Thioredoxin and a nanobody: a residue-by-residue design review

The site on this target asks one binding loop to do several jobs at once. A shallow greasy patch lies beside an exposed strand whose backbone is free to pair, and around both sits a polar, charged rim of asparagine, glutamine, glutamate and lysine. A binder has to bury nonpolar side chains in the first, line its own backbone up with the second, and still satisfy the third. The target is a thioredoxin from Bacteroidota, one of a family of small proteins that reduce disulfide bonds. The binder is a nanobody, numbered sequentially along the chain shown.

Target sequence: MNPKNIDFQLKNGYVLVDFWASWCAPCKMMAPELNELAEDTSLKLTVAKVNVEQYQQLANKYKIKNLPTLVLFHKGKEVHRLIGFKNKKAIVKEIQSFLS

Starting binder sequence: EVQLQASGGGLVQAGGSLRLSCAASGRTFSHGAMAWFRQAPGKEREFVTAIRWSSGEASYTDSVKGRFTISRDNAKNTVYLEMNSLKPEDTAVYYCATILVPLLGPLDREDSYDYWGQGTQVTVSS

Folding the sequences together gives this model.
Amino acid sequence: MNPKNIDFQLKNGYVLVDFWASWCAPCKMMAPELNELAEDTSLKLTVAKVNVEQYQQLANKYKIKNLPTLVLFHKGKEVHRLIGFKNKKAIVKEIQSFLS
Amino acid sequence: EVQLQASGGGLVQAGGSLRLSCAASGRTFSHGAMAWFRQAPGKEREFVTAIRWSSGEASYTDSVKGRFTISRDNAKNTVYLEMNSLKPEDTAVYYCATILVPLLGPLDREDSYDYWGQGTQVTVSS
Repeated sequence: MNPKNIDFQLKNGYVLVDFWASWCAPCKMMAPELNELAEDTSLKLTVAKVNVEQYQQLANKYKIKNLPTLVLFHKGKEVHRLIGFKNKKAIVKEIQSFLS
Repeated sequence: EVQLQASGGGLVQAGGSLRLSCAASGRTFSHGAMAWFRQAPGKEREFVTAIRWSSGEASYTDSVKGRFTISRDNAKNTVYLEMNSLKPEDTAVYYCATILVPLLGPLDREDSYDYWGQGTQVTVSS
């Protein structure tokens, strides 16, 4: 998948993108929370992941300075971001108003 | 919870073929990916191939292109690796791994996969 294909995937509905790295312990701790969030079909939300070690260009484009960072896109435009570890409940609480 | 079971390994002569299967139990693919990695004795584990579940898009390491084919069966929650024209250097334990959400960017990094199977041994004799 190339950068243009990734940008195209962000244009469909609401997408929450997890920027992470293999050296980031809080990122690894958050992975189960994100898998649970992705399973919640009531949110009408796509969850996707970007490994910043493999895709530095995308991380630079969105000025990702801390990990983990979750960026919420609506139809390809950033509408919100969450910085640092958050469990599913905290993520939903922070983004739910954007999804309605 | 996801559990992966790799099977289909065995002993085969060079030039022969094998078909590996990786069956997932529990919820797996709606938008994720499945990959095969392999580890030969004394070597680091290396990427072999991966397939994106929704699109069927596949990628392969250069040394297996044209010889190996990955495919998926959504109804059986199973991914297959057809290995043809096998060479002694293909001898390894083959591991399947999965991630349940879309991975944007390359599929070839083992740290991107959340769940791993136990592996199946493939031995290619000369």

Everything below, structures and effects alike, is computed: each effect is read from how a structure prediction model rates the interface, and nothing has been measured.

In the starting model the third binding loop (CDR3) does most of the work. Binder Leu104 sits in the greasy patch against target Ile6, Val17, Ala48 and Val50. Binder Pro102, Leu103 and Val101 lie along the target strand around Lys49, with backbone hydrogen bonds from 102 and 104 to Lys49. Binder Arg109 pairs with target Glu53, and binder Arg27, in CDR1, pairs with target Glu39. Each candidate below is made from, and compared with, the best design so far.

The first candidate changes the middle of CDR3. Should p.Pro102Leu be adopted, the target is predicted to be held more tightly, so the edit is kept. Pro102 touches Ala48 and shares a backbone hydrogen bond with Lys49. Leu102 keeps both, reaches Gln9 and Thr46, and adds a backbone hydrogen bond with Val47. A larger nonpolar side chain probably covers this stretch of strand better, and that seems to outweigh the polar contacts lost by Asp108 and Arg109.

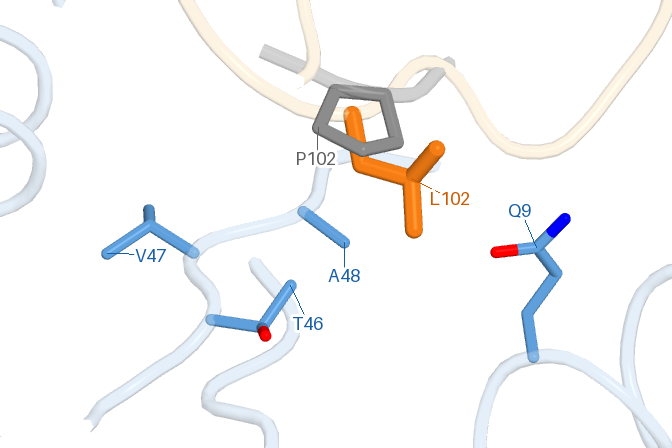
Close-up of p.Pro102Leu beside target Gln9, Thr46, Val47 and Ala48, with the old side chain in gray, the new one in orange and the target's residues in blue. Dashes in these pictures mark polar contacts in a single prediction; a bond that most other predictions lack is treated as absent in the text.

The next candidate is at the far end of CDR3. Variant p.Ser112Asp, scored against the target: no predicted change in affinity, and Ser112 stays. Serine makes only marginal contact with target Trp20. Aspartate comes near Trp20, Lys49, Asn51 and Gln54 but engages none of them firmly, which probably explains why its added charge counts for little.

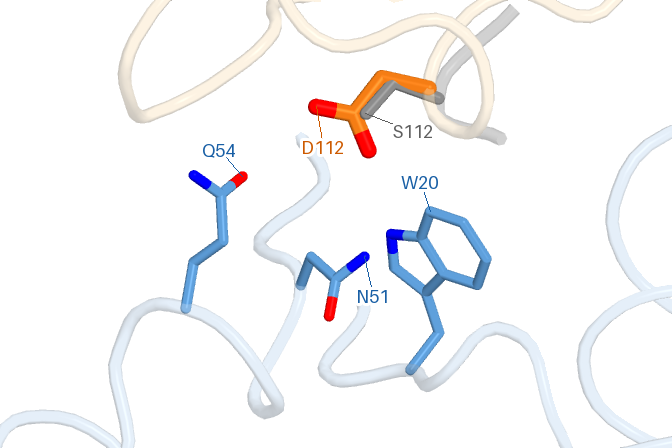
Close-up of p.Ser112Asp beside target Trp20, Asn51 and Gln54.

Attention moves to the residue in the greasy patch. Following p.Leu104Gly, this binder is predicted to bind the target far more weakly, and the edit is dropped. Leu104 fills the space between Ile6, Gln9, Val17, Ala48 and Val50. Glycine has no side chain to put there, and the model no longer places the residue with any confidence. The likely reason is the loss of nonpolar bulk.

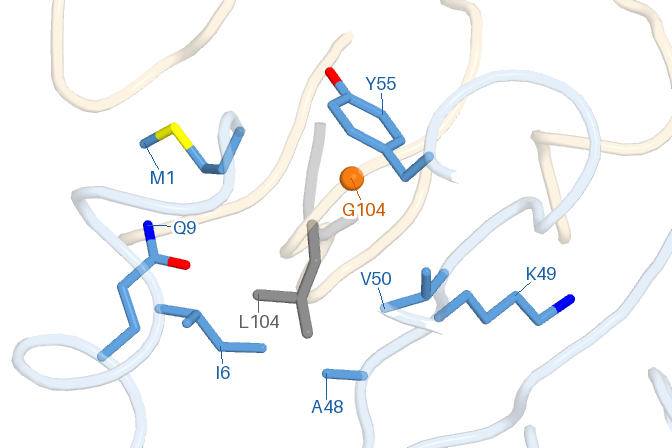
Close-up of p.Leu104Gly beside target Met1, Ile6, Gln9, Ala48, Lys49, Val50 and Tyr55.

Position 102 comes up again, this time starting from leucine. Under p.Leu102Trp, predicted binding to the target is better, and tryptophan is carried forward. The backbone hydrogen bonds with Val47 and Lys49 remain, as does the contact with Gln9 and Ala48; Thr46 is exchanged for Leu10. The broad, largely nonpolar ring system plausibly covers more of this surface than leucine can.

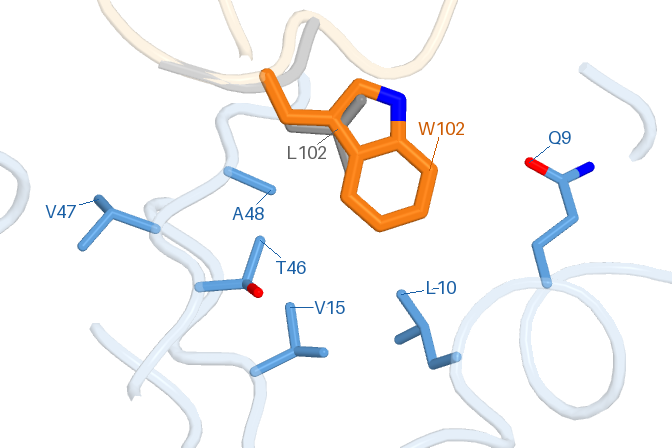
Close-up of p.Leu102Trp beside target Gln9, Leu10, Val15, Thr46, Val47 and Ala48.

Two residues earlier, the loop faces the polar rim. With the best design so far as the baseline, p.Leu100Ser is predicted to raise affinity for the target, and it is kept. Leu100 only rests against Asn35. Ser100 touches both Asn35 and Glu39, hydrogen-bonds to Glu39, and makes a backbone hydrogen bond to Asn35. A small polar side chain presumably suits these polar neighbors better than a greasy one.

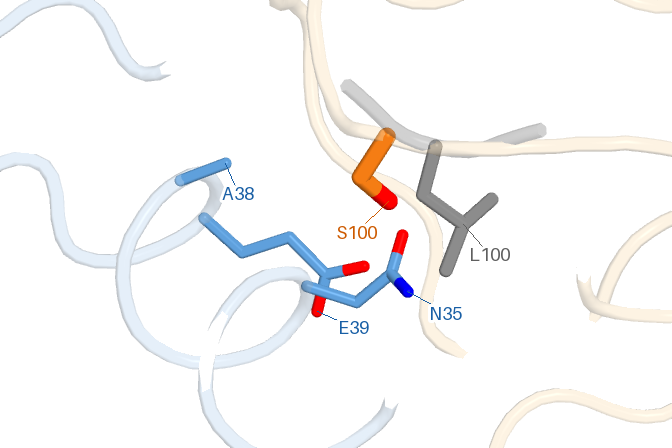
Close-up of p.Leu100Ser beside target Asn35, Ala38 and Glu39.

The following candidate tests how much the new tryptophan matters. Should p.Trp102Ser be adopted, the target is predicted to be held far more weakly, so Trp102 stays. Serine keeps the backbone hydrogen bonds with Val47 and Lys49 and still touches Ala48, but gives up Gln9 and Thr46. Backbone pairing alone therefore seems insufficient here; the large side chain appears to be needed too.

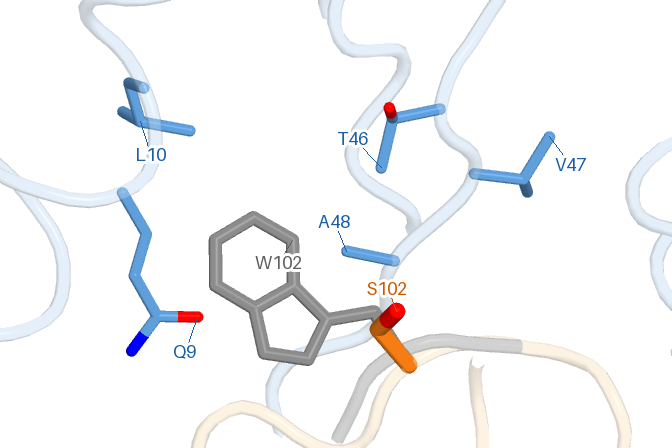
Close-up of p.Trp102Ser beside target Gln9, Leu10, Thr46, Val47 and Ala48.

Binder Asp111 lies against target Trp20 and Ser22, uncomfortably near the like-charged Glu53. Variant p.Asp111Asn, scored against the target: no predicted change in affinity, and the aspartate remains. Asparagine removes the negative charge, but its hold on Trp20 and Ser22 becomes marginal. Relief from repulsion may simply be offset by the looser contact.

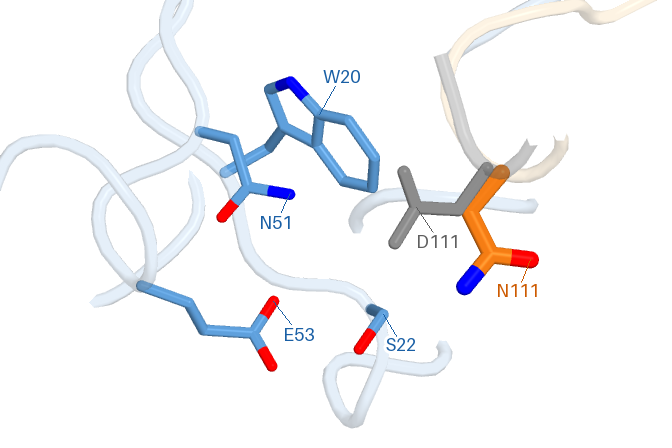
Close-up of p.Asp111Asn beside target Trp20, Ser22, Asn51 and Glu53.

Gly105 follows the buried leucine and has only slight contact with Met1 and Tyr55. Following p.Gly105Ala, this binder is predicted to bind the target far more weakly, and glycine is retained. Ala105 itself gains little, while the loop resettles: Leu104 picks up Pro3 and Tyr55, but Ser100 loses its contacts with Asn35 and Glu39. Even one added methyl group may be too much for the shape the loop needs.

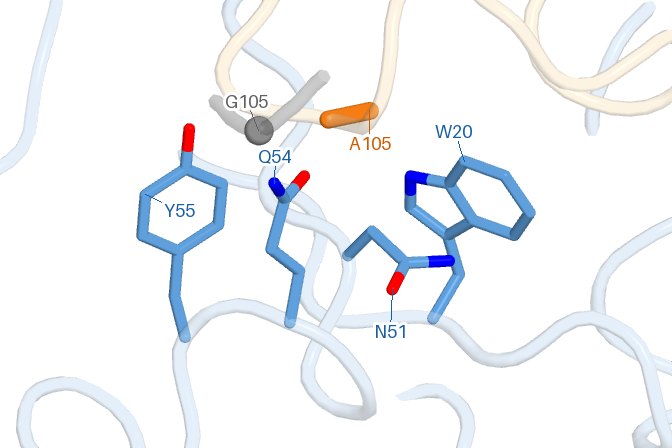
Close-up of p.Gly105Ala, with the old binder laid onto the new pose, beside target Trp20, Asn51, Gln54 and Tyr55.

Val101 nestles among Leu34, Asn35, Val47, Ala48 and Lys49. Under p.Val101Tyr, predicted binding to the target is far worse, and valine is kept. Tyrosine still meets Asn35, Val47 and Lys49 but loses Leu34 and Ala48, and Ser100 no longer rests on Asn35. The larger side chain is probably too bulky for this spot.

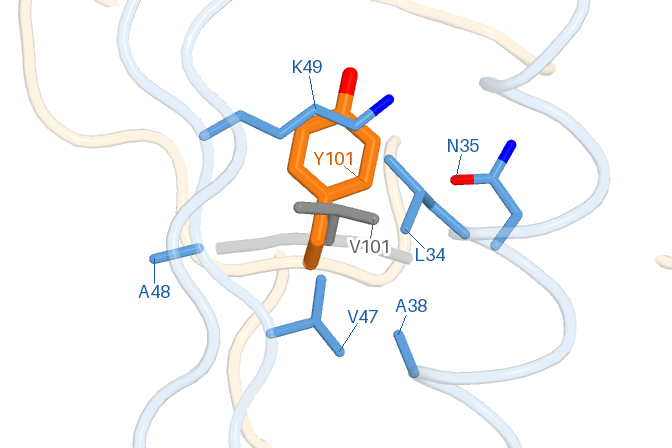
Close-up of p.Val101Tyr beside target Leu34, Asn35, Ala38, Val47, Ala48 and Lys49.

A paired candidate revisits 102 and adds 109. With the best design so far as the baseline, p.Trp102Asp/p.Arg109Tyr is predicted to lower affinity for the target by a wide margin, and neither edit is kept. Asp102 holds its backbone hydrogen bonds and Ala48 but loses Gln9 and Thr46, much as serine does. Tyr109 trades contact with Gln54 for a hydrogen bond to Ser22. The missing bulk at 102 is a likely contributor, though the pair cannot be divided.

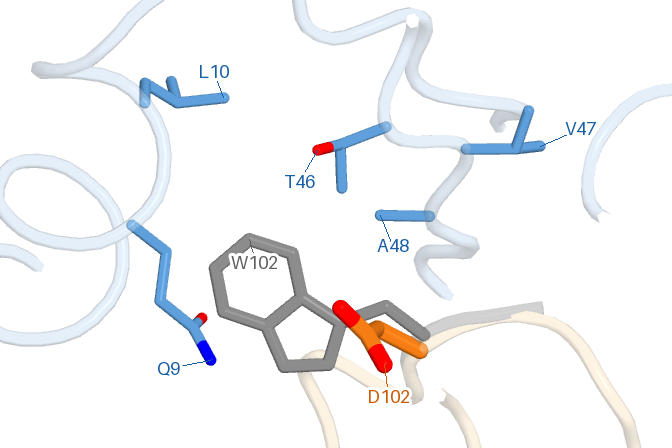
Close-up of p.Trp102Asp beside target Gln9, Leu10, Thr46, Val47 and Ala48.

Another pair brackets the loop. Should p.Ile99Val/p.Asp111Glu be adopted, the target is predicted to be held more tightly, and both edits are carried forward. Val99 makes less contact with Lys49 than Ile99 does. Glu111 keeps Trp20, gives up Ser22 and hydrogen-bonds to Gln54; in CDR1, Ser30 and His31 gain hydrogen bonds to Glu39. The longer acidic side chain may help by reaching Gln54, but neither edit has been tested alone.

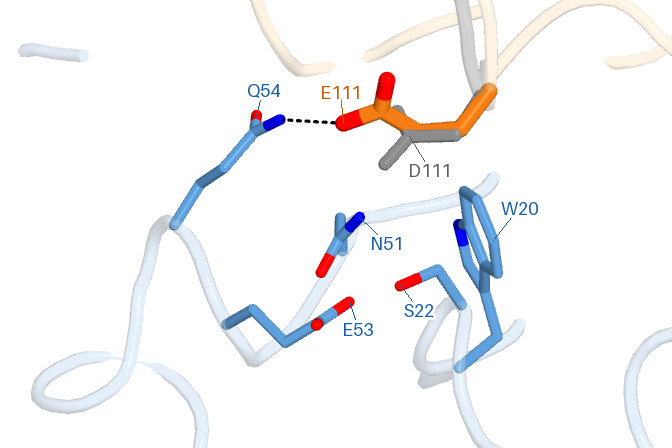
Close-up of p.Asp111Glu beside target Trp20, Ser22, Asn51, Glu53 and Gln54.

The next pair makes two small changes near the end of the loop. Variant p.Ser112Thr/p.Tyr115Phe, scored against the target: a large predicted loss in affinity, so both originals stay. Thr112 retains the backbone hydrogen bond to Lys49, and Phe115 still rests on Asn35. Backbone hydrogen bonds from Ser30 and His31 to Glu39 disappear, as does Val101's contact with Ala48. The direct contacts do not explain so large a drop, nor which edit is to blame.

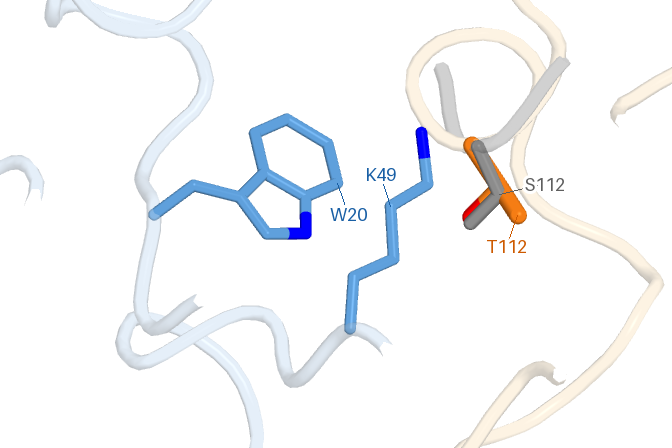
Close-up of p.Ser112Thr beside target Trp20 and Lys49.

Polar replacements then come in at 99 and 104. Following p.Val99Asn/p.Leu104Ser, this binder is predicted to bind the target far more weakly, and the pair is dropped. Val99 contributes little directly, whereas Leu104 fills the greasy patch. The model places neither new residue confidently. Small, polar serine is a poor match for nonpolar surroundings, which fits the glycine result, but the share due to Asn99 is unknown.

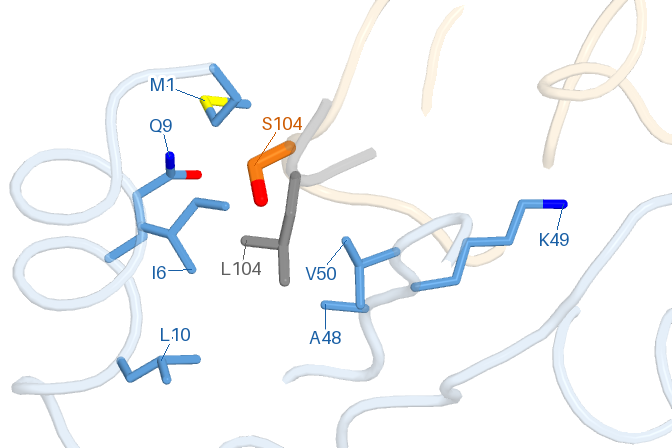
Close-up of p.Leu104Ser, with the variant laid onto the earlier design's pose, beside target Met1, Ile6, Gln9, Leu10, Ala48, Lys49 and Val50.

Leu103 lies over target Lys49. Under p.Leu103Ala, predicted binding to the target is far worse, and leucine stays. Alanine still touches Lys49, and Arg27 even gains a salt bridge with Glu39, while Ser30 loses its hydrogen bonds to that same glutamate. Less nonpolar cover over the lysine is a possible cause, but the listed contacts do not settle it.

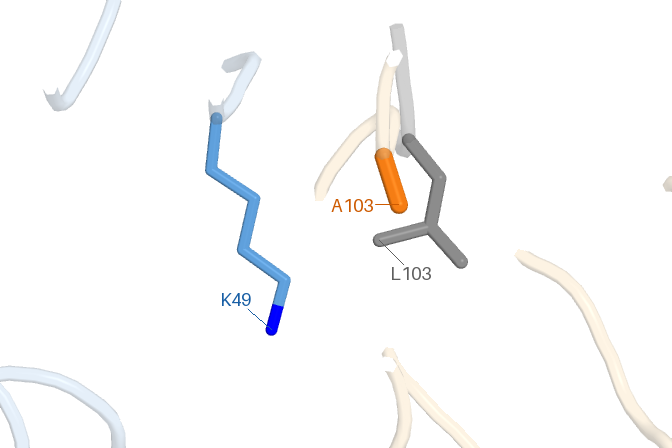
Close-up of p.Leu103Ala beside target Lys49.

In CDR1, Phe29 sits at the edge of the interface, just grazing Glu39. With the best design so far as the baseline, p.Phe29Trp is predicted to keep affinity for the target level, and phenylalanine stays. Trp29 grazes Glu39 in the same way. Ser30 loses its hydrogen bonds to Glu39 here too, so that loss alone does not appear costly. One large aromatic simply seems to stand in for another.

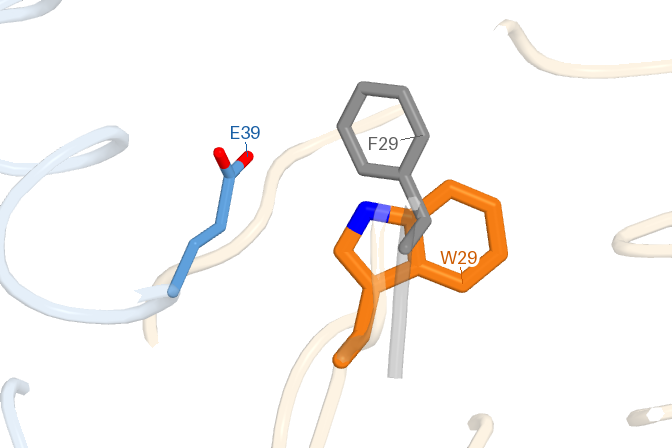
Close-up of p.Phe29Trp beside target Glu39.

Two charged residues are then replaced together. Should p.Arg109Ser/p.Asp114Ser be adopted, the target is predicted to be held far more weakly, and both charges are kept. Ser109 loses the contact Arg109 has with Gln54. Ser114 keeps the hydrogen bond to Asn35 but cannot replace Asp114's salt bridge with Lys49. Losing that charge pair is a plausible part of the cause, not an isolated one.

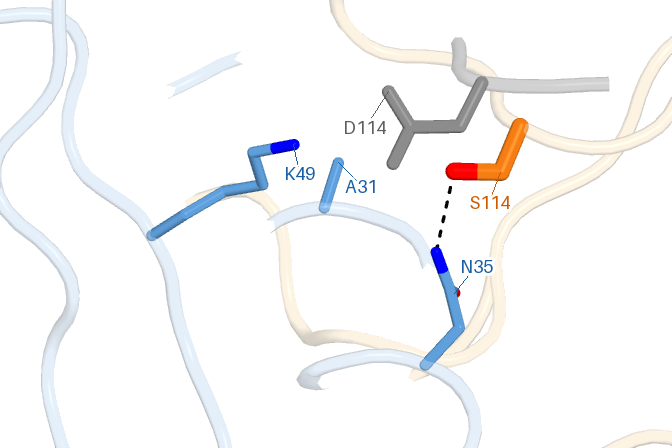
Close-up of p.Asp114Ser beside target Ala31, Asn35 and Lys49.

Position 104 is also tried with an aromatic. Variant p.Leu104Tyr/p.Tyr115Arg, scored against the target: a large predicted loss in affinity, and neither edit is kept. Tyr104 retains Ile6, Ala48 and Val50 and adds Asn5 and Tyr55, but loses contact with Gln9 and Val17. Arg115 only grazes Asn35, Glu36 and Glu39, where Tyr115 rests firmly on Asn35. Tyrosine may be too large and polar for the patch, though Arg115 could matter as much.

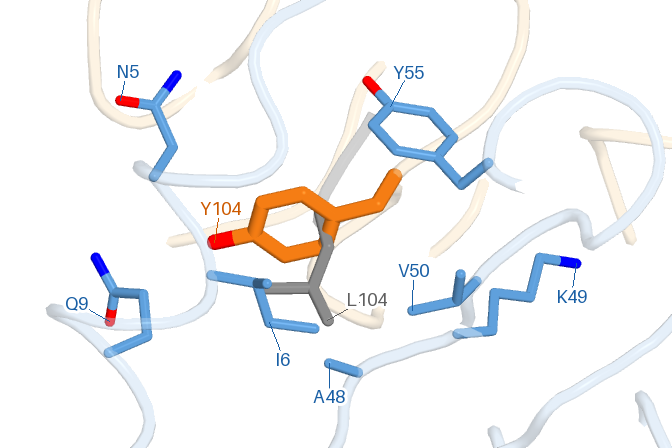
Close-up of p.Leu104Tyr beside target Asn5, Ile6, Gln9, Ala48, Lys49, Val50 and Tyr55.

A further pair puts nonpolar side chains at 109 and 112. Following p.Arg109Leu/p.Ser112Met, this binder is predicted to bind the target more weakly, and both originals stay. Leu109 still touches Gln54, and Met112 adds contact with Trp20 and Lys49 while keeping the backbone hydrogen bond to Lys49. On contacts alone this should not lose, so the cause remains open.

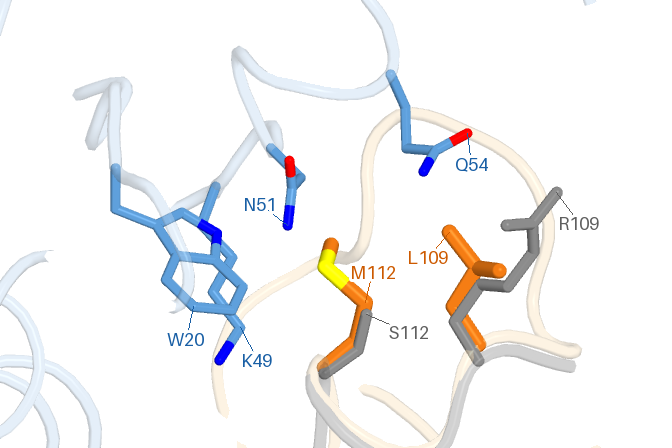
Close-up of p.Ser112Met and p.Arg109Leu beside target Trp20, Lys49, Asn51 and Gln54.

The overall best is therefore the design carrying p.Ile99Val/p.Leu100Ser/p.Pro102Trp/p.Asp111Glu relative to the start, with predicted binding far better than the starting binder's.

Final binder sequence: EVQLQASGGGLVQAGGSLRLSCAASGRTFSHGAMAWFRQAPGKEREFVTAIRWSSGEASYTDSVKGRFTISRDNAKNTVYLEMNSLKPEDTAVYYCATVSVWLLGPLDREESYDYWGQGTQVTVSS

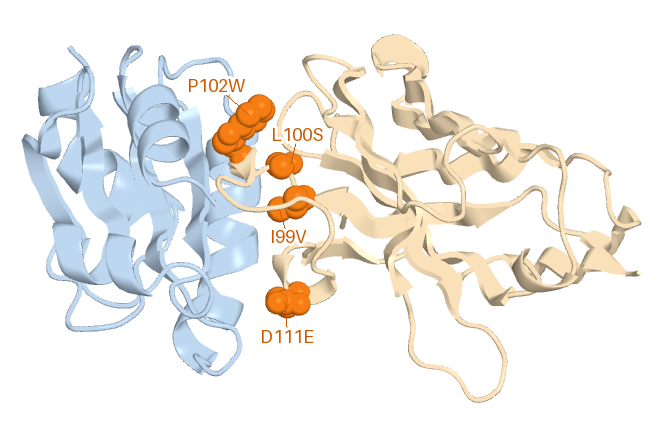
The whole final complex, with the target in pale blue, the binder in pale orange and the side chains that differ from the start as orange spheres.

What this target wants, as far as the predictions show, is a CDR3 that pairs with the strand from Val47 to Lys49 and buries the right side chain at each step. They favor a large nonpolar residue at 102, best as tryptophan; serine fails there even with the backbone pairing intact. They favor leucine at 104, in the patch formed by Ile6, Val17, Ala48 and Val50: glycine fails alone, and serine and tyrosine fail in pairs. Leucine is also preferred over alanine at 103, compact valine over tyrosine at 101, and glycine over alanine at 105.

Around the rim the predictions favor polarity placed to match. Serine at 100 suits Asn35 and Glu39. Glutamate at 111 can reach Gln54, though its benefit is known only together with Val99. Keeping Arg109, Asp114 and Tyr115 looks prudent, but every edit there came with a partner. Position 112 tolerates aspartate, while threonine and methionine appear only in losing pairs, and position 29 accepts either phenylalanine or tryptophan. The things to avoid are shrinking the greasy contacts at 102, 103 and 104, crowding 101 or 105, and assuming that an added contact must mean tighter predicted binding.